Scientist: The target is methylated-DNA--[protein]-cysteine S-methyltransferase from Alcaligenaceae.
Target sequence: MAIFLRTRDELAEYFDGTRQMFSVPLLLEGSAFQKKVWRALLDIPYGEYVSYGDIAVAVGMQRKHARPVGTAVGQNPITIIVPCHRVLAGSGRLNGYTGGLDRKLALLQREGFDLH
Starting binder, the first parent: QVIRREVDGRTYELMLVPDPDGRSGLLLLFRVDEDGRPWVVASSKKFVPPEDVERASLRLFREAVLVAARR

In silico complex, binder last:
Amino acid sequence: MAIFLRTRDELAEYFDGTRQMFSVPLLLEGSAFQKKVWRALLDIPYGEYVSYGDIAVAVGMQRKHARPVGTAVGQNPITIIVPCHRVLAGSGRLNGYTGGLDRKLALLQREGFDLH
Amino acid sequence: QVIRREVDGRTYELMLVPDPDGRSGLLLLFRVDEDGRPWVVASSKKFVPPEDVERASLRLFREAVLVAARR
Repeated sequence: MAIFLRTRDELAEYFDGTRQMFSVPLLLEGSAFQKKVWRALLDIPYGEYVSYGDIAVAVGMQRKHARPVGTAVGQNPITIIVPCHRVLAGSGRLNGYTGGLDRKLALLQREGFDLH
Repeated sequence: QVIRREVDGRTYELMLVPDPDGRSGLLLLFRVDEDGRPWVVASSKKFVPPEDVERASLRLFREAVLVAARR
């Protein structure tokens, strides 16, 4: 089926460093709050990152009330394509990632993130 | 490989996308509705080693069907 080949090819291009945006159609199922959070993740550009507090504000919450946002970020149903790896703590720490911190760092480094 | 199942007029298919730097890969689940429109609906949370692919595929499929039924 064409979507399988397209999705495989887009992910291979992302891993290769030649793709910054995915075009495959996504169906995100979950609570209204989860979907708000996941859609906010989709707006984070390649090579950029935001804090959990930034996402909280984007979905209509106070910056200091980022804990429910972090929970929803970790519940991301489609890893990599929905870019939850682009969310860091306000301190700049990686905190956690569904695929492990090694994978989060590797994904960020592919996108130009530089730890000095 | 590809696992194909049909539930309630929807076709579910799984694909493994290999990690270029290792032996494991990301599982992706697709749904094709009765009108033929295809969607990416889920992925495994972790990269899955070859020996776990079958179990992880069945778990991912079951979880996605349950989520769709509850919403």
The structures here are computed, and every verdict on binding comes from computed interface scores, not from experiment. What happens with M15L + V32I, on strands 2 and 3?

Colleague: In the parent, M15 lies against the target's F4 and R8, and V32 against its M1. The mutant comes out level with the parent in the prediction, so the parent stays. L15 keeps F4 but loses R8, I32 keeps M1, and the binder's V2 picks up F4. Probably these swaps are too conservative to matter: one hydrophobic side chain replaces another.

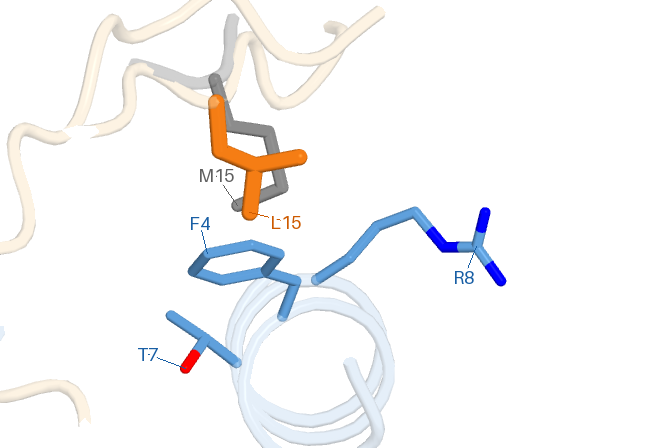
Close-up of M15L, with the old side chain in gray, the new one in orange and the target's F4, T7 and R8 in blue. Dashes in these pictures mark polar contacts in a single prediction; only those that persist from model to model count as bonds in the text.

Scientist: Next, S43K + A68S, on strand 4 and helix 1.

Colleague: S43 is busy: its backbone pairs with that of target P77, its side chain hydrogen-bonds to the backbone of T79, and it rests on I78. A68 only grazes target E29. Computed binding goes down sharply, and the parent stays. Neither new residue has a reliably modelled position, so there are no new contacts to read. A long, charged lysine may suit serine's place beside I78 poorly, but A68S came along too.

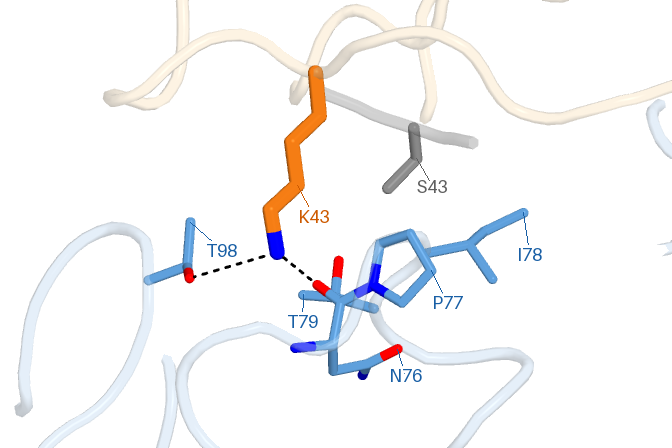
Close-up of S43K, with the target's N76, P77, I78, T79 and T98.

Scientist: How about E13K + A42Q, on strands 2 and 4?

Colleague: E13 touches target F4, and A42 lightly meets P77 and I78. In silico the mutant neither outperforms nor underperforms the parent, which is kept. K13 still lies on F4 and Q42 still makes only light contact. Nearby, L26 gains target L11 and P38 gains F4, while F30 loses I3 and V40 loses V24. Reversing the charge at 13 seems to matter little, perhaps because the neighbor, F4, is uncharged.

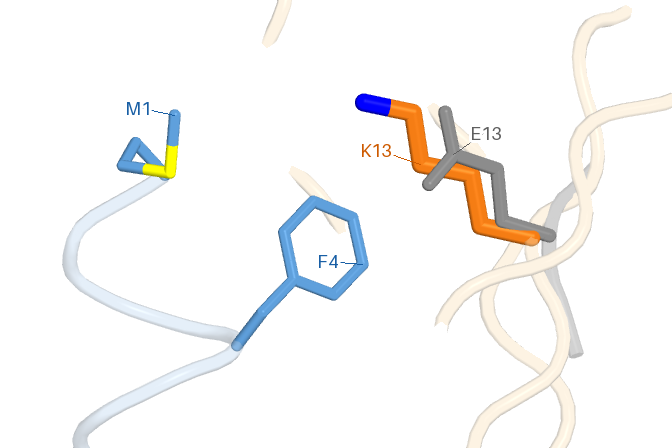
Close-up of E13K, with the target's M1 and F4.

Scientist: Now W39V + S43L, both on strand 4.

Colleague: W39 covers target P25, L26 and L27; S43 has the contacts with P77, I78 and T79 already described. The mutant is predicted to bind more weakly, so the parent remains. V39 loses L26. L43 keeps the backbone pairing with P77 and reaches L11, I78 and I80, but its side chain cannot hydrogen-bond to T79. Elsewhere, D19 loses its salt bridge with target R103. Less surface at 39 and less polarity at 43 are both plausible causes, and this mutant can't separate them.

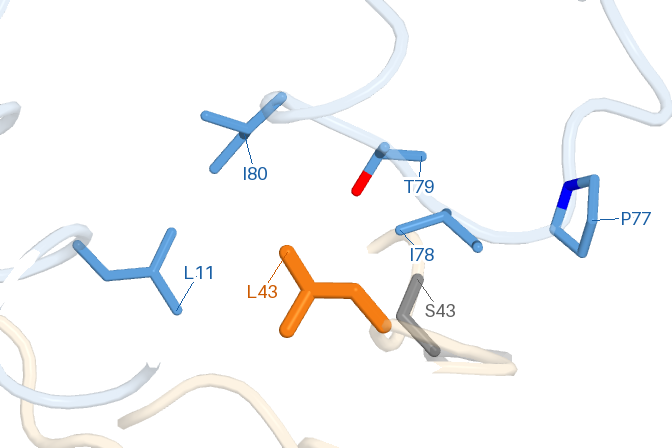
Close-up of S43L, with the target's L11, P77, I78, T79 and I80.

Scientist: And V40I + A42S, on the same strand?

Colleague: V40 sits among target I3, V24, L26 and I78, its backbone bonded to P25 and L27. A42 just brushes P77 and I78. Computed binding holds steady; the parent is unchanged. I40 keeps everything except I3, and S42 touches what A42 did. One extra carbon at 40 appears to be tolerated.

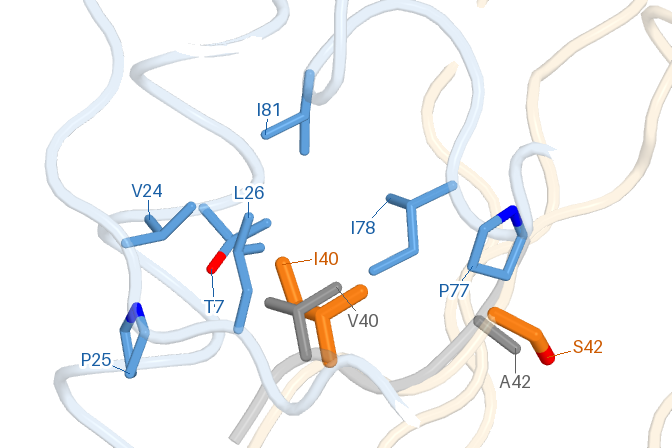
Close-up of V40I + A42S, with the target's T7, V24, P25, L26, P77, I78 and I81.

Scientist: What if V40I is paired with K46E, in the loop after strand 4?

Colleague: V40 has the same surroundings as before, and K46 lies on target G99. The prediction puts mutant and parent side by side, so nothing is carried forward. I40 trades I3 for T7 and keeps its backbone bonds. E46 makes only slight contact with T98 and G99. Glycine has no charge to attract or repel, which may be why reversing the charge at 46 costs so little.

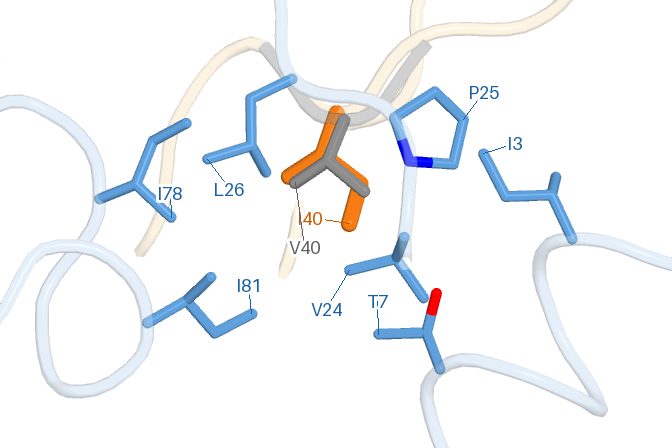
Close-up of V40I, with the target's I3, T7, V24, P25, L26 and I78, and also I81.

Scientist: Take M15A + K45R, on strand 2 and in the loop after strand 4.

Colleague: M15 touches target F4 and R8; K45 lies along T98. Again the mutant is predicted to bind about as tightly as the parent, which stays. A15 still reaches F4, R45 still covers T98, V17 gains R8 and E13 loses F4. Arginine keeps lysine's positive charge and length, a likely reason that 45 accepts it.

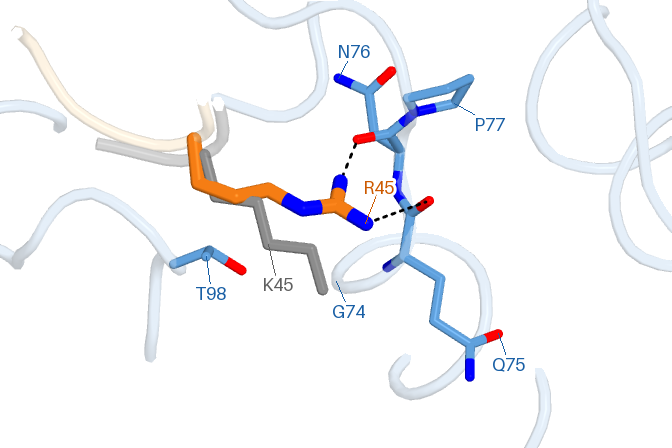
Close-up of K45R, with the target's G74, Q75, N76, P77 and T98.

Scientist: And K45R with V32I instead?

Colleague: The parent's K45 is on target T98 and its V32 on M1. There is no real change in computed binding, and the parent is kept. R45 holds T98, while I32 now only skims F4. P38 gains F4, F30 loses I3 and V40 loses V24. Both substitutions preserve the character of the side chain, which fits the flat result.

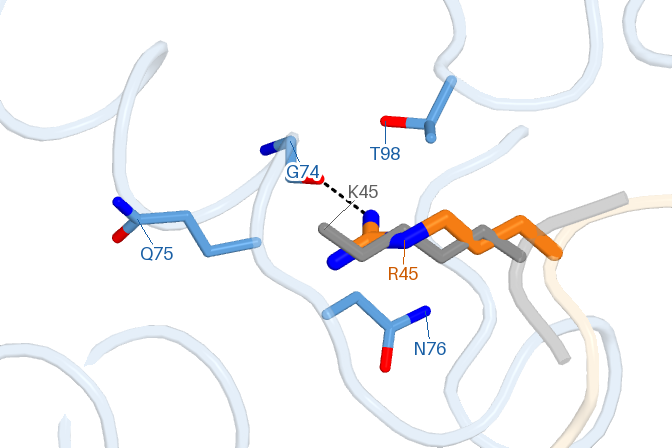
Close-up of K45R, this time alongside V32I, with the target's G74, Q75, N76 and T98.

Scientist: Consider E13Y + S24T, on strand 2 and in the loop before strand 3.

Colleague: E13 touches target F4, and S24 is loosely near R103. This mutant outperforms the parent in silico and becomes the new parent, carrying Y13 and T24. Y13 now spans M1 and F4, V2 also reaches F4, and T24 has no lasting contact. An aromatic ring should suit hydrophobic M1 and F4 better than a charged glutamate, though S24T's share is unknown.

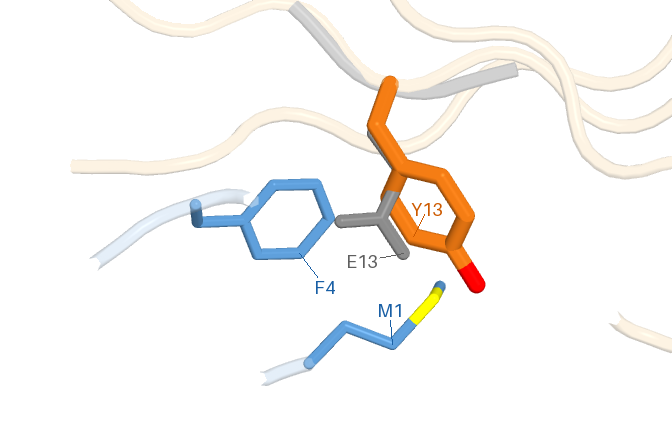
Close-up of E13Y, with the target's M1 and F4.

Scientist: On that parent, V2R + V32I, near the start of the chain and on strand 3?

Colleague: V2 leans on target F4, and V32 is only lightly in touch with M1. The mutant comes out neither ahead nor behind in the prediction, so the parent holds. R2 still covers F4, I32 is as lightly placed as V32 was, and L28 gains L11. Arginine's long carbon chain may stand in for valine against F4.

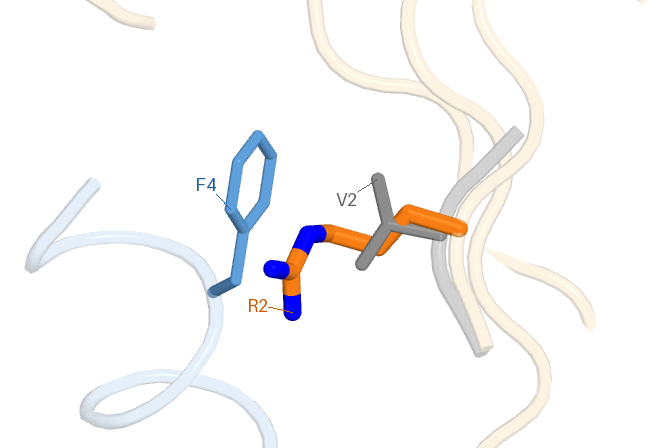
Close-up of V2R, with the target's F4.

Scientist: Then L26E + V40I, on strands 3 and 4.

Colleague: L26 rests on target T79; V40 contacts V24, L26 and I78 and has its backbone bonds to P25 and L27. The mutant underperforms in silico and is dropped. E26 does form a salt bridge with target R103 and touches I80, but F47 loses F15 and I80, and K46 loses G99. I40 keeps all of V40's contacts. Since V40I made no difference in two earlier pairings, L26E is the likelier culprit, perhaps because it puts a charge where a hydrophobic side chain was.

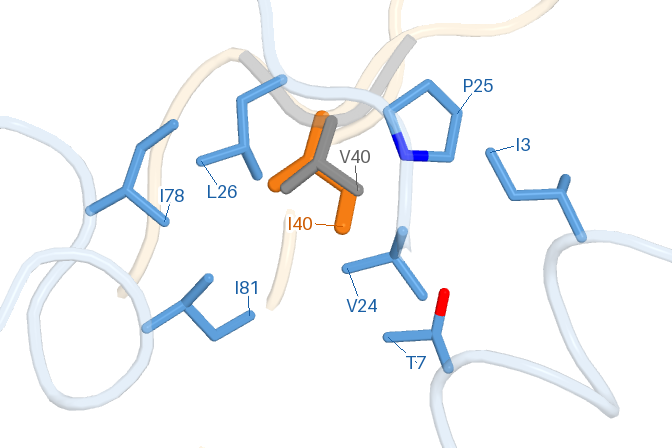
Close-up of V40I, here paired with L26E, with the target's I3, T7, V24, P25, L26, I78 and I81.

Scientist: L28F + F47P, on strand 3 and in the loop after strand 4?

Colleague: L28 has light contact with target T7, L11 and I81, while F47 covers F15, I80 and R103. Computed binding stays about where it was, as does the parent. F28 meets the same three residues more fully, but P47 keeps only R103, and D19 loses its salt bridge with R103. The larger ring at 28 may offset the smaller side chain at 47; the pair can't prove it.

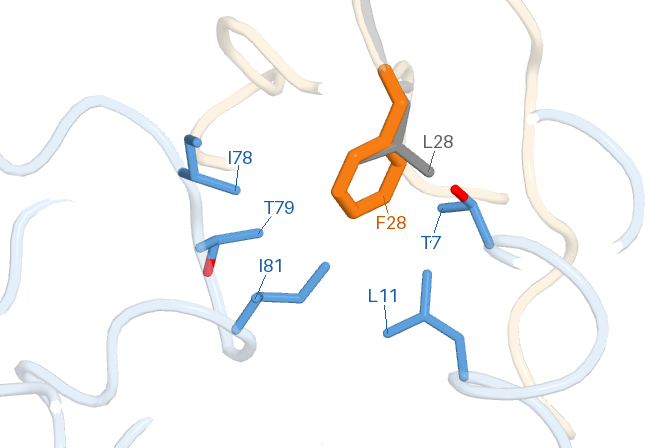
Close-up of L28F, with the target's T7, L11, I78, T79 and I81.

Scientist: What about V53A + E54D, both on helix 1?

Colleague: Neither residue has a lasting contact with the target. The mutant matches the parent in the prediction, and the parent stays. A53 and D54 don't reach the target either, although S43 and the backbone of S44 each gain a hydrogen bond to T79. Small changes away from the interface would be expected to matter little.

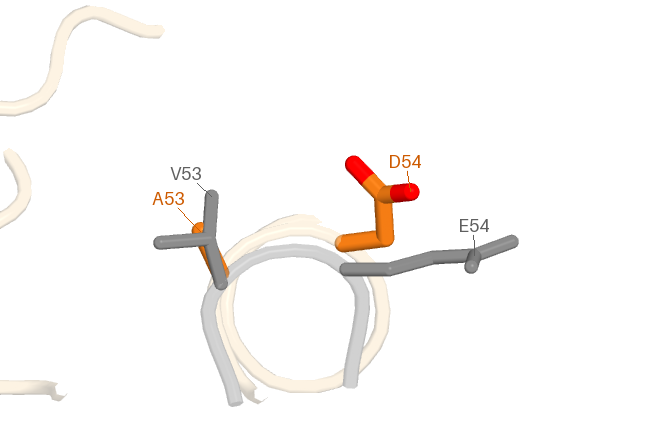
Close-up of V53A + E54D, with no target residue near enough to be drawn.

Scientist: L28T + P38R, on strands 3 and 4?

Colleague: L28 lightly meets target T7, L11 and I81, and P38 sits on M1 and I3. The mutant comes out behind in the prediction, so the parent is retained. T28 touches only T7. R38 keeps M1 and I3, but S43 loses I78, M15 loses R8 and V67 loses E29. Threonine offers less hydrophobic surface than leucine, a plausible cost, but P38R may share the blame.

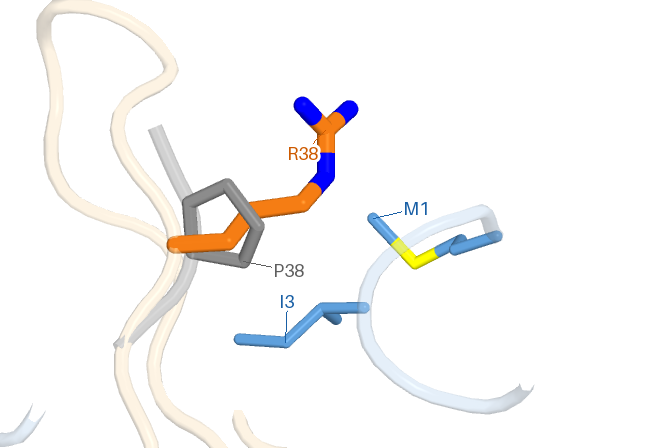
Close-up of P38R, with the target's M1 and I3.

Scientist: Now E51R + R71Q, on helix 1 and at the end of the chain.

Colleague: E51 has no lasting contact, and R71 is only marginally in touch with target E29. The mutant is predicted to bind more tightly, and both substitutions enter the new parent. Q71 lies more fully against E29, while R51 still makes no lasting contact. That fuller contact may help, but the contacts don't really explain the gain, since glutamine gives up a charge opposite to E29's.

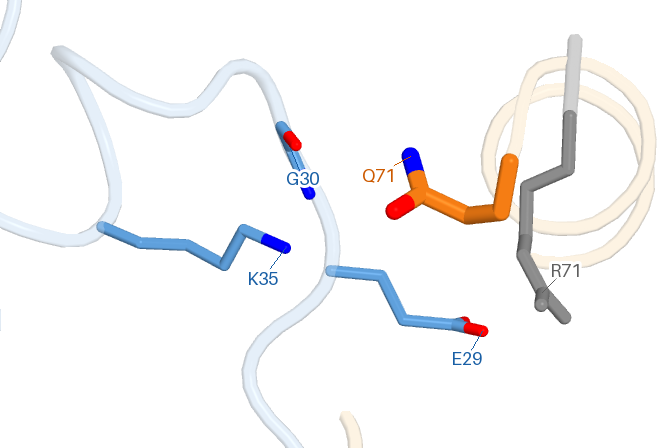
Close-up of R71Q, with the target's E29, G30 and K35.

Scientist: K45W + A68H, in the loop after strand 4 and on helix 1?

Colleague: K45's side chain hydrogen-bonds to the backbone of target N76 and lies on T98; A68 grazes E29. Computed binding drops a long way, and the parent stands. W45 keeps T98 but not the bond to N76. H68 gains a hydrogen bond to E29, yet L26 loses T79 and V32 loses M1. Tryptophan is bulky and lacks the positive charge that K45R preserved, which may be the problem, with A68H still a possible contributor.

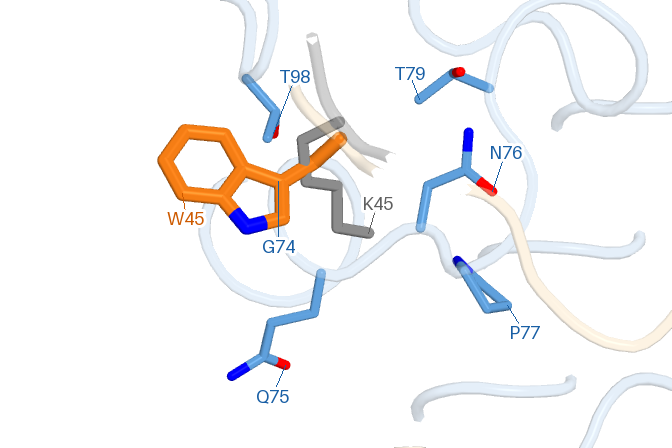
Close-up of K45W, with the target's G74, Q75, N76, P77, T79 and T98.

Scientist: D19L + F47P, in two loops?

Colleague: D19 forms a salt bridge with target R103, and F47 covers F15, I80 and R103. The mutant comes out ahead in the prediction, so L19 and P47 join the parent. L19 now lies against F15, and P47 keeps R103 alone. L26 gains L11, and K45's side chain gains a hydrogen bond to the backbone of P77. A hydrophobic leucine beside aromatic F15 plausibly repays the lost salt bridge, but the two substitutions aren't separated.

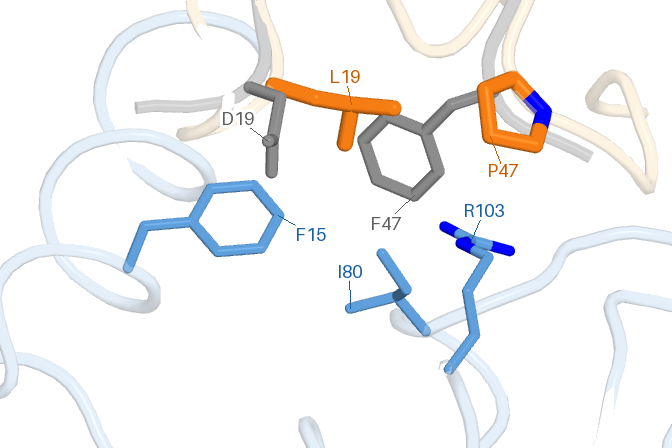
Close-up of F47P + D19L, with the target's F15, I80 and R103.

Scientist: V17I + S43L, on strands 2 and 4?

Colleague: V17 touches target R8 and L11, and S43 still has its contacts with P77, I78 and T79. The mutant is predicted to bind more weakly; the parent stays. I17 swaps L11 for F4 and T7. L43 adds L11 but again loses the side-chain bond to T79, while V2 and Y13 lose F4 and P20 loses F15. Losing serine's polarity is again a plausible cost, with V17I as a second suspect.

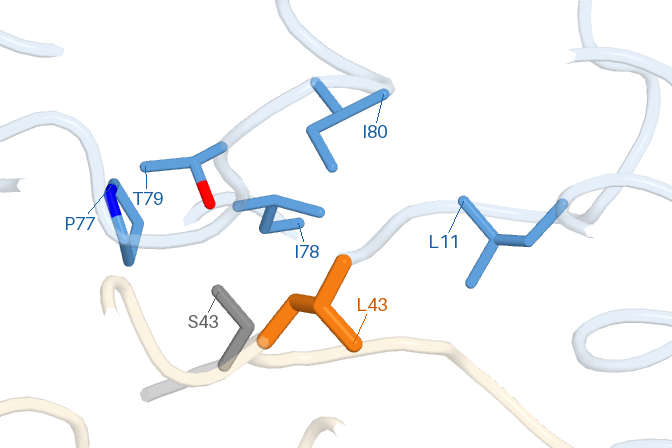
Close-up of S43L, now alongside V17I, with the target's L11, P77, I78, T79 and I80.

Scientist: And V40F + P47D, on strand 4 and in the loop after it?

Colleague: V40 contacts target V24, L26 and I78, with backbone bonds to P25 and L27; P47 lies on R103. Computed binding goes down, so this mutant is rejected. F40 adds T7 and I81, and D47 forms a salt bridge with R103. However, L26 loses L11, S43 loses I78 and K45 loses its bond to P77. The bulk of phenylalanine may disturb its neighbors, but P47D could also contribute.

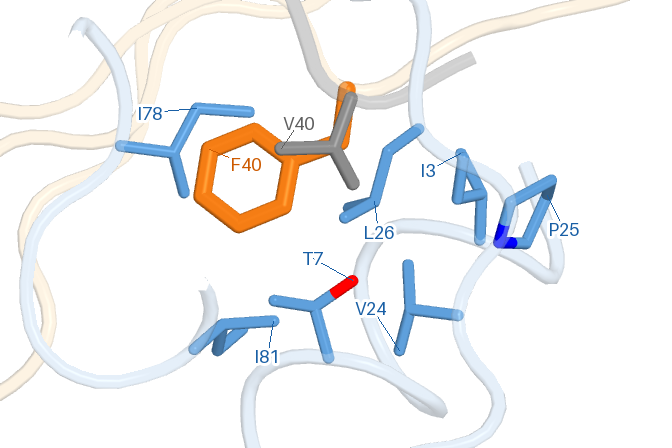
Close-up of V40F, with the target's I3, T7, V24, P25, L26, I78 and I81.

Scientist: Which design stands at the end?

Colleague: The parent that carries E13Y + S24T, E51R + R71Q and D19L + F47P. It is predicted to bind far more tightly than the starting binder.
Final binder: QVIRREVDGRTYYLMLVPLPDGRTGLLLLFRVDEDGRPWVVASSKKPVPPRDVERASLRLFREAVLVAARQ

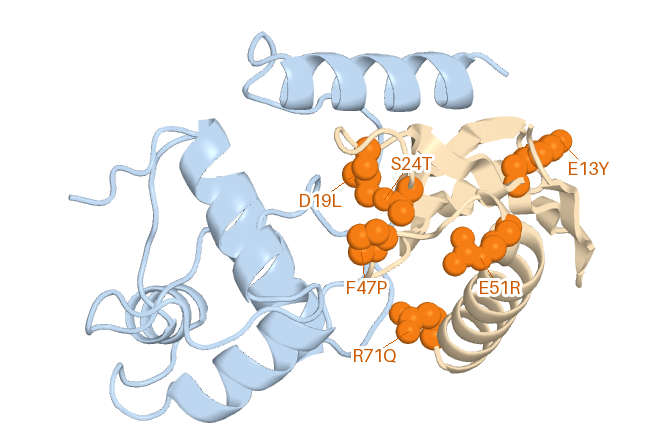
The whole final complex, with the target in pale blue, the binder in pale orange and the side chains that differ from the start as orange spheres.

Scientist: So what does this target want from a binder?

Colleague: The predictions favor a hydrophobic face against the target's first helix. Y13 on M1 and F4 and L19 on F15 both belong to mutants that gained, while 15 and 32 accept other hydrophobic side chains. Position 26 seems to need one: glutamate there fares worse despite its salt bridge with R103. Leucine or phenylalanine looks safer than threonine at 28.

Strand 4 is the other anchor. At 43, keep a small, polar serine; lysine and leucine both appear in losing mutants, though always with a partner. At 40, valine or isoleucine serves, while phenylalanine is doubtful. W39 covers P25, L26 and L27, and trimming it is a risk. At 45, a long, positive side chain is favored over tryptophan.

Avoid chasing R103 with charge alone: D19's salt bridge is given up in a winning mutant, and new ones from E26 and D47 appear in losing ones. At the edge, Q71 beside E29 goes with a gain, but E51R came with it, so that lesson is tentative.